# Nanobody variants against an HPt domain-containing protein

The target was an HPt domain-containing protein from Piscirickettsiaceae.

Target sequence: MSDPVNTENLSQLKTLIGEDLKDILQTFLEIAPETLNGIKVAIIEEDASALRHQAHTLKGSSANIGATTLPALCLALENKGKEGITQGQEILLKQVEDETDKVIRFLQHSINHFSQL

Starting nanobody, numbered sequentially rather than by an antibody scheme: EVQLVESGGGLVQPGGSLRLSCAASGFTFSDYALSWVRQAPGKGLEWIGRINDDDSTSYNPSLKSLVTISRDNSKNTLYLQMNSLRAEDTATYYCARLQVTVDGEYGIGLTYKLYWGQGTTVTVSS

This is the structural model for those sequences.
Amino acid sequence: MSDPVNTENLSQLKTLIGEDLKDILQTFLEIAPETLNGIKVAIIEEDASALRHQAHTLKGSSANIGATTLPALCLALENKGKEGITQGQEILLKQVEDETDKVIRFLQHSINHFSQL
Amino acid sequence: EVQLVESGGGLVQPGGSLRLSCAASGFTFSDYALSWVRQAPGKGLEWIGRINDDDSTSYNPSLKSLVTISRDNSKNTLYLQMNSLRAEDTATYYCARLQVTVDGEYGIGLTYKLYWGQGTTVTVSS
């Protein structure tokens, strides 16, 4: 799967709720960077409980907008937090960062071209 | 418990007008955007439009000239006025409320939930 978000899912949702979909997508665009920063801060501060909660938050948020890869990456970080592990996660954190950026860019494009969705 | 109950459907002749109502309970009516959606026999759901908590409206472009959404906050009632009805407007009409929630305190994040009524049927036939 090359798309970071399930386009068919978005189109079906648009059919059901129309312009309300923009509100859902815009809310994700507002909270995802903050949640990602919370993950980074939790790792820096070695706060496994915060890592667990922030990763869980990004996982849930991304799943609810139909992200394809990001929820599983967030689950991996969440599990590390559950195990009390905050260090040594540089590769996984980079994967989460990169996939979050892909999702954000995809959703911004979808909002900007909403009539074509 | 959130409840949405549509009424006002029935048989109407082509070219006629009809106003549908949606009685709402279980939430602070004026705080939420509310929508109308319809489903013609054998077809998928079609979004009609919404009214926001500030009473601004948006509509499906293909239906914009045929419908008007309004509400009366003192009666907790949403309305759909339909004019110049055609056979293709035969459908079950639903009102809906979308709730979008962000809850970072418990780590839930972005969620949303759709509340639907049971629908009211409009038949446009001579």

All structures and binding effects described here were computed, and none was measured.

## The base and middle of CDR3

The first candidate changed the binder's Leu114 to Phe, and its predicted interaction kept about the strength of the starting design. Both side chains, near the end of CDR3, lay against target Ile17. The aromatic ring found no additional partner, and the starting sequence remained the working design.

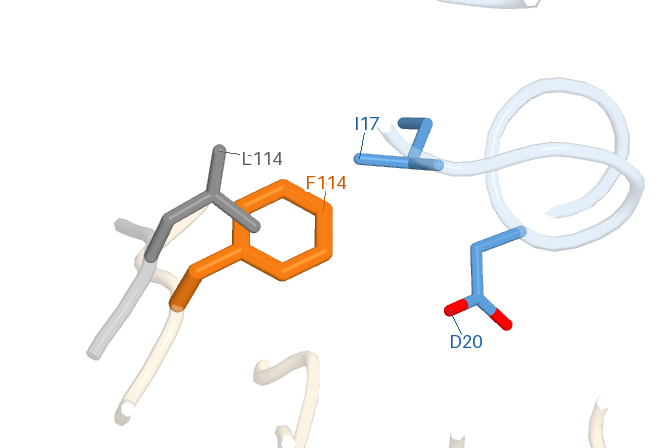
Leu114 to Phe beside target Ile17 and Asp20, with the old side chain gray, the new one orange and target residues blue. Here and below, any dashes link polar atoms that lie close in one sampled model; the text goes by what most predictions agree on, which may be fewer bonds.

With Gly107 to Asn, in the middle of CDR3, the modelled interaction was essentially undisturbed. Asparagine retained the backbone hydrogen bond to target Thr57 and added packing against target His53. The added contact brought no clear advantage, so glycine stayed.

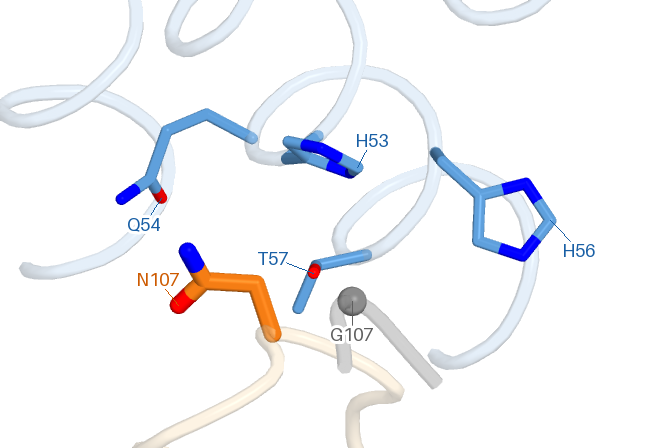
Gly107 to Asn, with target His53, Gln54, His56 and Thr57.

In the Gly104 to Leu candidate, the predicted interaction with the target was strengthened. Glycine had made no steady contact, whereas the backbones of Leu104 and neighboring Glu105 both hydrogen-bonded to target His53. Since these were backbone contacts, leucine may have helped by restricting a flexible stretch of CDR3. The edit entered the working design.

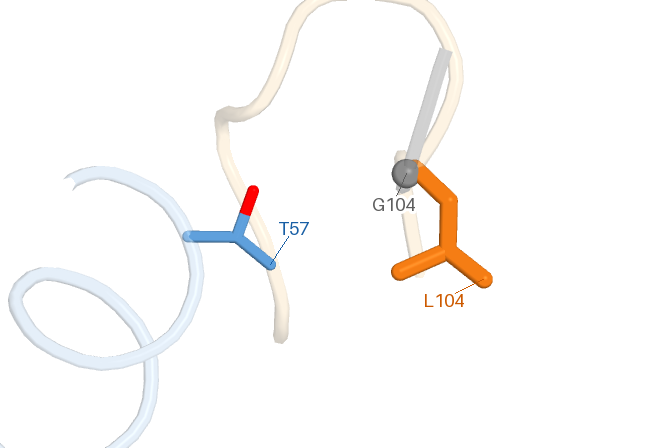
Gly104 to Leu, with target Thr57.

When Leu114 was changed to Met, predicted binding went up. Methionine packed against target Ile17 as leucine had, while the bond from binder Glu105 to target His53 disappeared. The contacts did not explain the gain, although a flexible, unbranched chain may have fitted Ile17 more comfortably. Met114 was carried forward with Leu104.

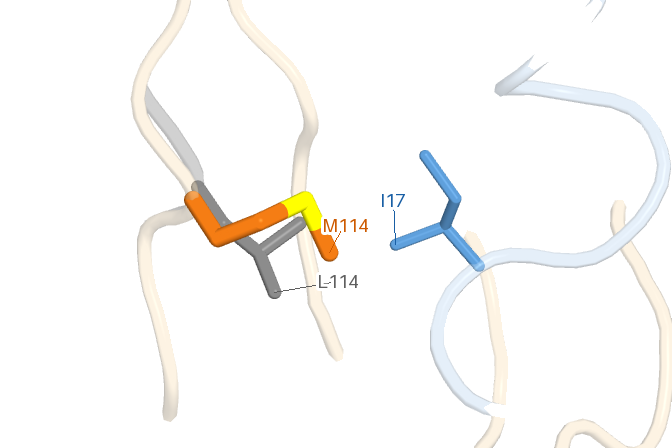
Leu114 to Met, beside target Ile17.

Calculations indicated that Met114 to Ala strongly disfavored complex formation. Methionine had rested on target Ile17, but the alanine candidate could not be placed reliably on the target. Because leucine, phenylalanine and methionine all reached Ile17, a lone methyl group was probably too short. Met114 was retained.

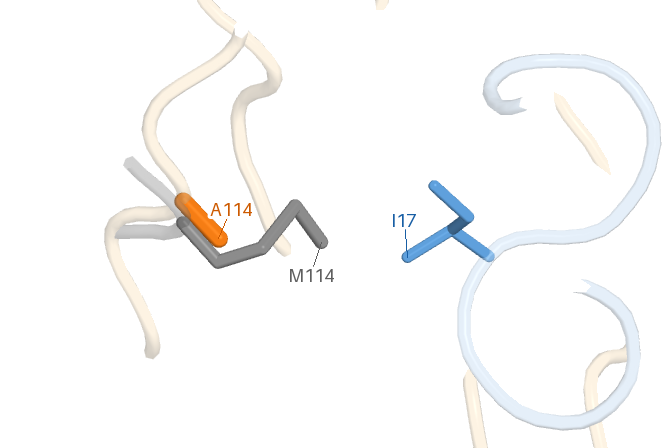
Met114 to Ala near target Ile17, with the candidate laid onto the working design's pose.

Following Tyr106 to Gln, the modelled complex was about equally stable. Either residue only grazed target His53, suggesting that the aromatic ring contributed little at this point in CDR3. The working design kept tyrosine.

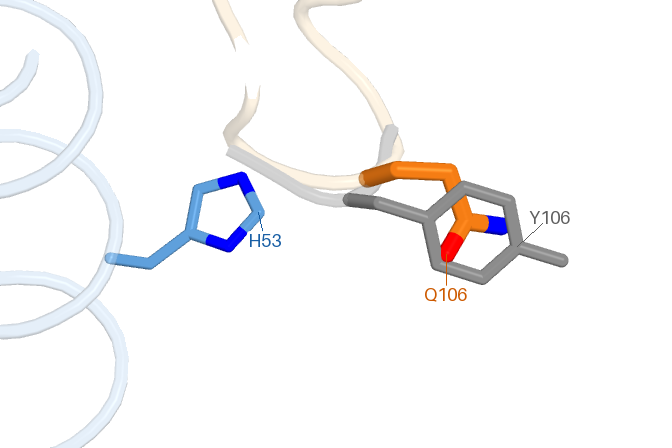
Tyr106 to Gln, near target His53.

## CDR3 along the target helices

The interaction made by the Leu110 to Phe candidate lost predicted strength against the working design. Leucine had packed against target Thr27, Phe28 and Ser61, with backbone hydrogen bonds to Ser61 and Asn64. Phenylalanine extended the packing to target Ile24, Ile31 and Asn64, and contacts appeared elsewhere in CDR3, but the bond to Ser61 was lost. The larger ring may have displaced the backbone, at a cost that broader contact did not repay. Leu110 stayed.

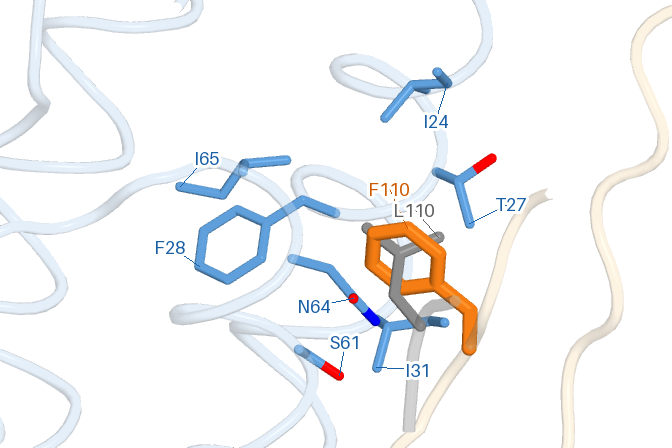
Leu110 to Phe, among target Ile24, Thr27, Phe28, Ile31, Ser61, Asn64 and Ile65.

Changing Ile108 to Glu left the computed interaction largely undisturbed. Isoleucine had only skimmed target Thr57, Gly60 and Ser61, and glutamate brushed Gly60 alone. Such a peripheral position could probably leave a charge exposed to water. The edit was not adopted.

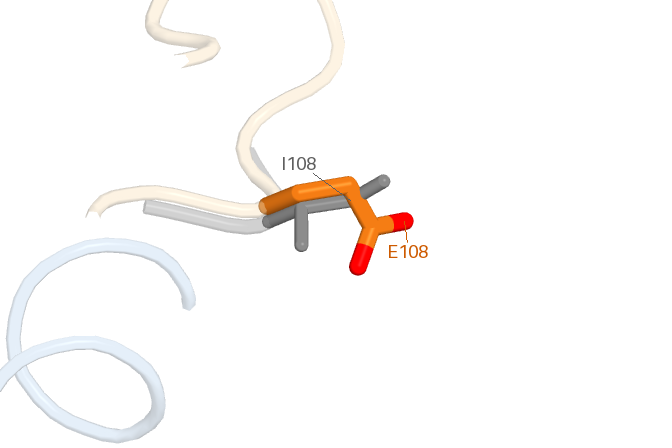
Ile108 to Glu, with no target residue close enough to be drawn.

In the Gly107 to Leu candidate, the predicted interaction was greatly weakened. The backbone hydrogen bond to target Thr57 gave way to glancing contact with target His53 and His56. Asparagine had preserved that bond, so the loop may have needed a backbone shape that glycine and asparagine adopt more readily than leucine. Glycine was kept.

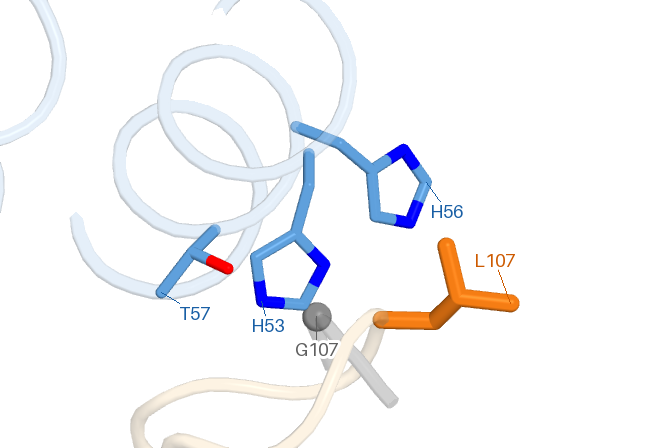
Gly107 to Leu, with target His53, His56 and Thr57.

With Val100 to Ile, early in CDR3, predicted binding rose. Valine had packed only against target Thr27, whereas isoleucine also reached Asp23 and Ile24 on the preceding turn of the helix. The extra carbon apparently filled available space while preserving valine's branching near the backbone. Ile100 joined the working design.

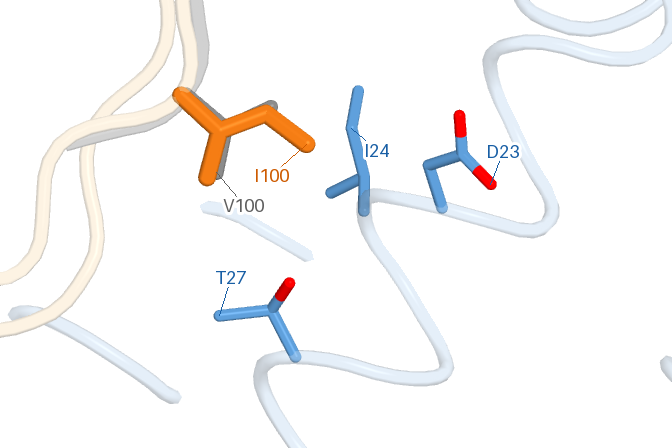
Val100 to Ile, against target Asp23, Ile24 and Thr27.

The calculations indicated that Leu98 to Tyr heavily disfavored complex formation. Leucine, near the start of CDR3, had lain against target Asp20 and Ile24. Tyrosine kept Asp20 and reached target Ile17 but lost Ile24. Its long, rigid, polar-tipped side chain probably fitted poorly in a space suited to leucine, and the edit was set aside.

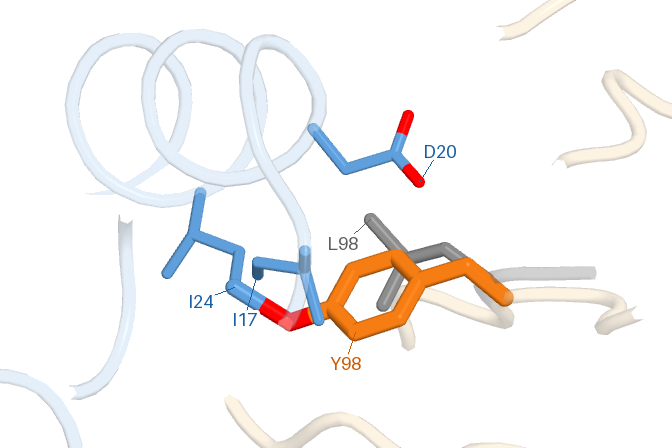
Leu98 to Tyr, with target Ile17, Asp20 and Ile24.

Following Gly109 to Leu, the modelled complex was far less stable. Glycine had lightly touched target Thr57 and Ser61, while leucine pressed against Thr57 and Gly60. Binder Tyr106 and Leu110 gained contacts, but framework Trp47 lost its backbone hydrogen bond with target Thr15. Binder Val102 and Tyr112 also lost their packing against target Ile31 and Asn64, respectively. These scattered changes suggested that the added bulk had shifted the binder on the helices. Gly109 remained.

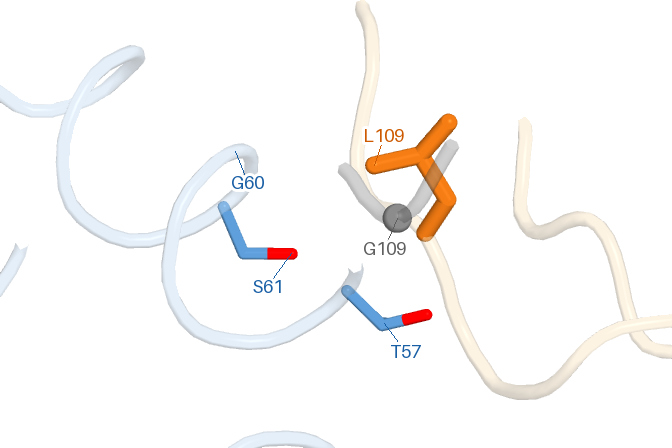
Gly109 to Leu, against target Thr57, Gly60 and Ser61.

## Contacts around target Asn64, His53 and Ile31

The Tyr112 to Phe candidate kept roughly the predicted strength of the working design. Tyrosine had packed against target Ile24 and Asn64 and hydrogen-bonded to the Asn64 backbone. Phenylalanine retained only the Ile24 contact, implying that the ring mattered more than the hydroxyl. Tyrosine was left in place.

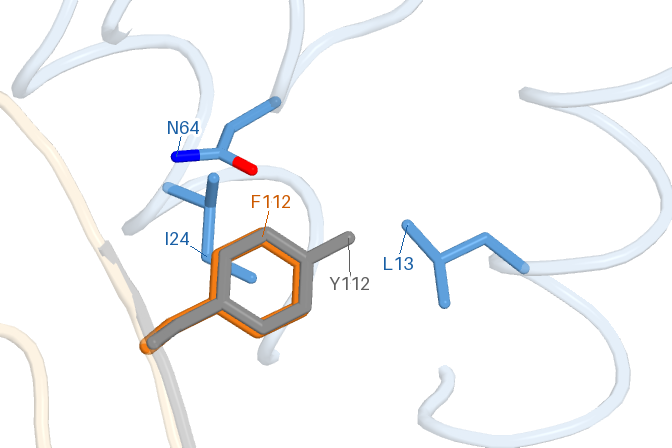
Tyr112 to Phe, with target Leu13, Ile24 and Asn64.

Owing to the edit of Gly107 to Gln, the computed interaction was undermined. In the working design at this stage, glycine made only faint contact with target His53, His56 and Thr57. Glutamine packed against both histidines, so lost contact did not readily explain the result. As with leucine, a less suitable backbone preference was a possible cause, and glycine was again retained.

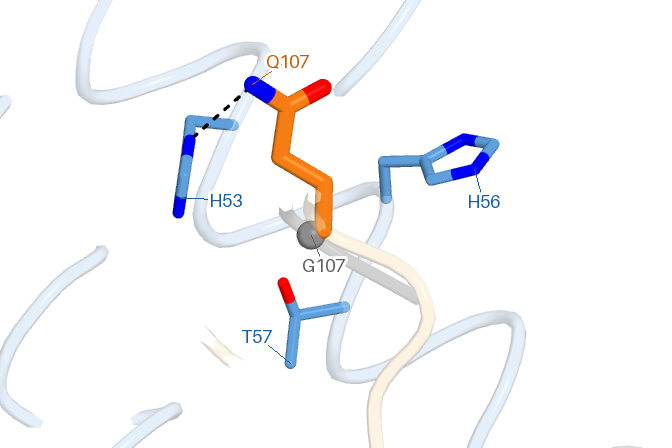
Gly107 to Gln, with target His53, His56 and Thr57.

In the Val102 to Pro candidate, the predicted interaction was severely weakened. Both residues lay against target Ile31, so the contacts offered no explanation. Proline restricts backbone rotation and lacks an amide hydrogen, either of which could have disturbed CDR3. Valine stayed.

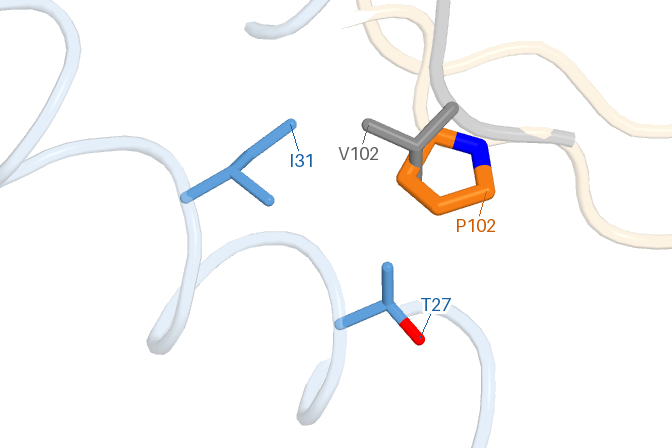
Val102 to Pro, near target Thr27 and Ile31.

## The whole interface

The best design combined Val100 to Ile, Gly104 to Leu and Leu114 to Met. Its predicted binding was far better than that of the starting design, and its interface was modelled with confidence.

Final sequence: EVQLVESGGGLVQPGGSLRLSCAASGFTFSDYALSWVRQAPGKGLEWIGRINDDDSTSYNPSLKSLVTISRDNSKNTLYLQMNSLRAEDTATYYCARLQITVDLEYGIGLTYKMYWGQGTTVTVSS

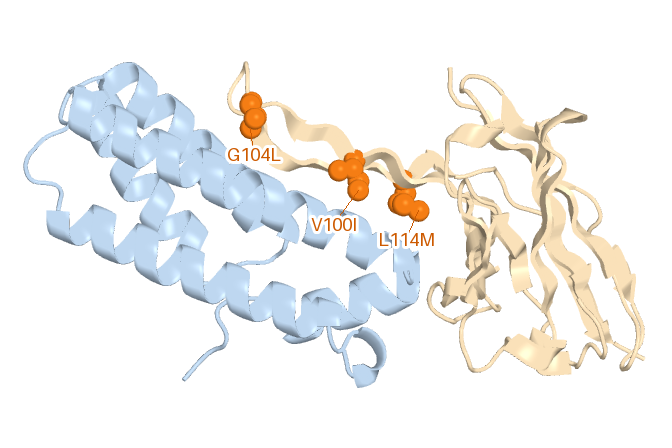
The final complex, with the target pale blue, the binder pale orange and the side chains that differ from the start as orange spheres.

The predictions favored closely fitted hydrophobic side chains in CDR3. These were Leu98 against target Asp20 and Ile24, Ile100 against target Asp23, Ile24 and Thr27, Val102 against target Ile31, and Leu110 against target Thr27, Phe28 and Ser61. Methionine was the preferred partner for target Ile17 at binder position 114, and either tyrosine or phenylalanine served at 112. Leucine outperformed glycine at 104, where the backbone bonded to target His53, while positions 106 and 108 tolerated the polar replacements tried.

Outside CDR3, binder Leu45 and Trp47 covered the target stretch from Thr15 to Glu19. Binder Arg50 formed salt bridges with target Asp20 and Asp23, and binder Ser35 hydrogen-bonded to Asp20. These positions were never edited, so their apparent call for nonpolar bulk, a positive charge and a hydrogen-bond donor rested on modelled contacts alone.

The predictions disfavored aromatic bulk at binder positions 98 and 110, proline at 102, leucine or glutamine at 107, leucine in place of Gly109, and a side chain as short as alanine at 114. Added contact seemed to help only where the loop could accommodate the new residue.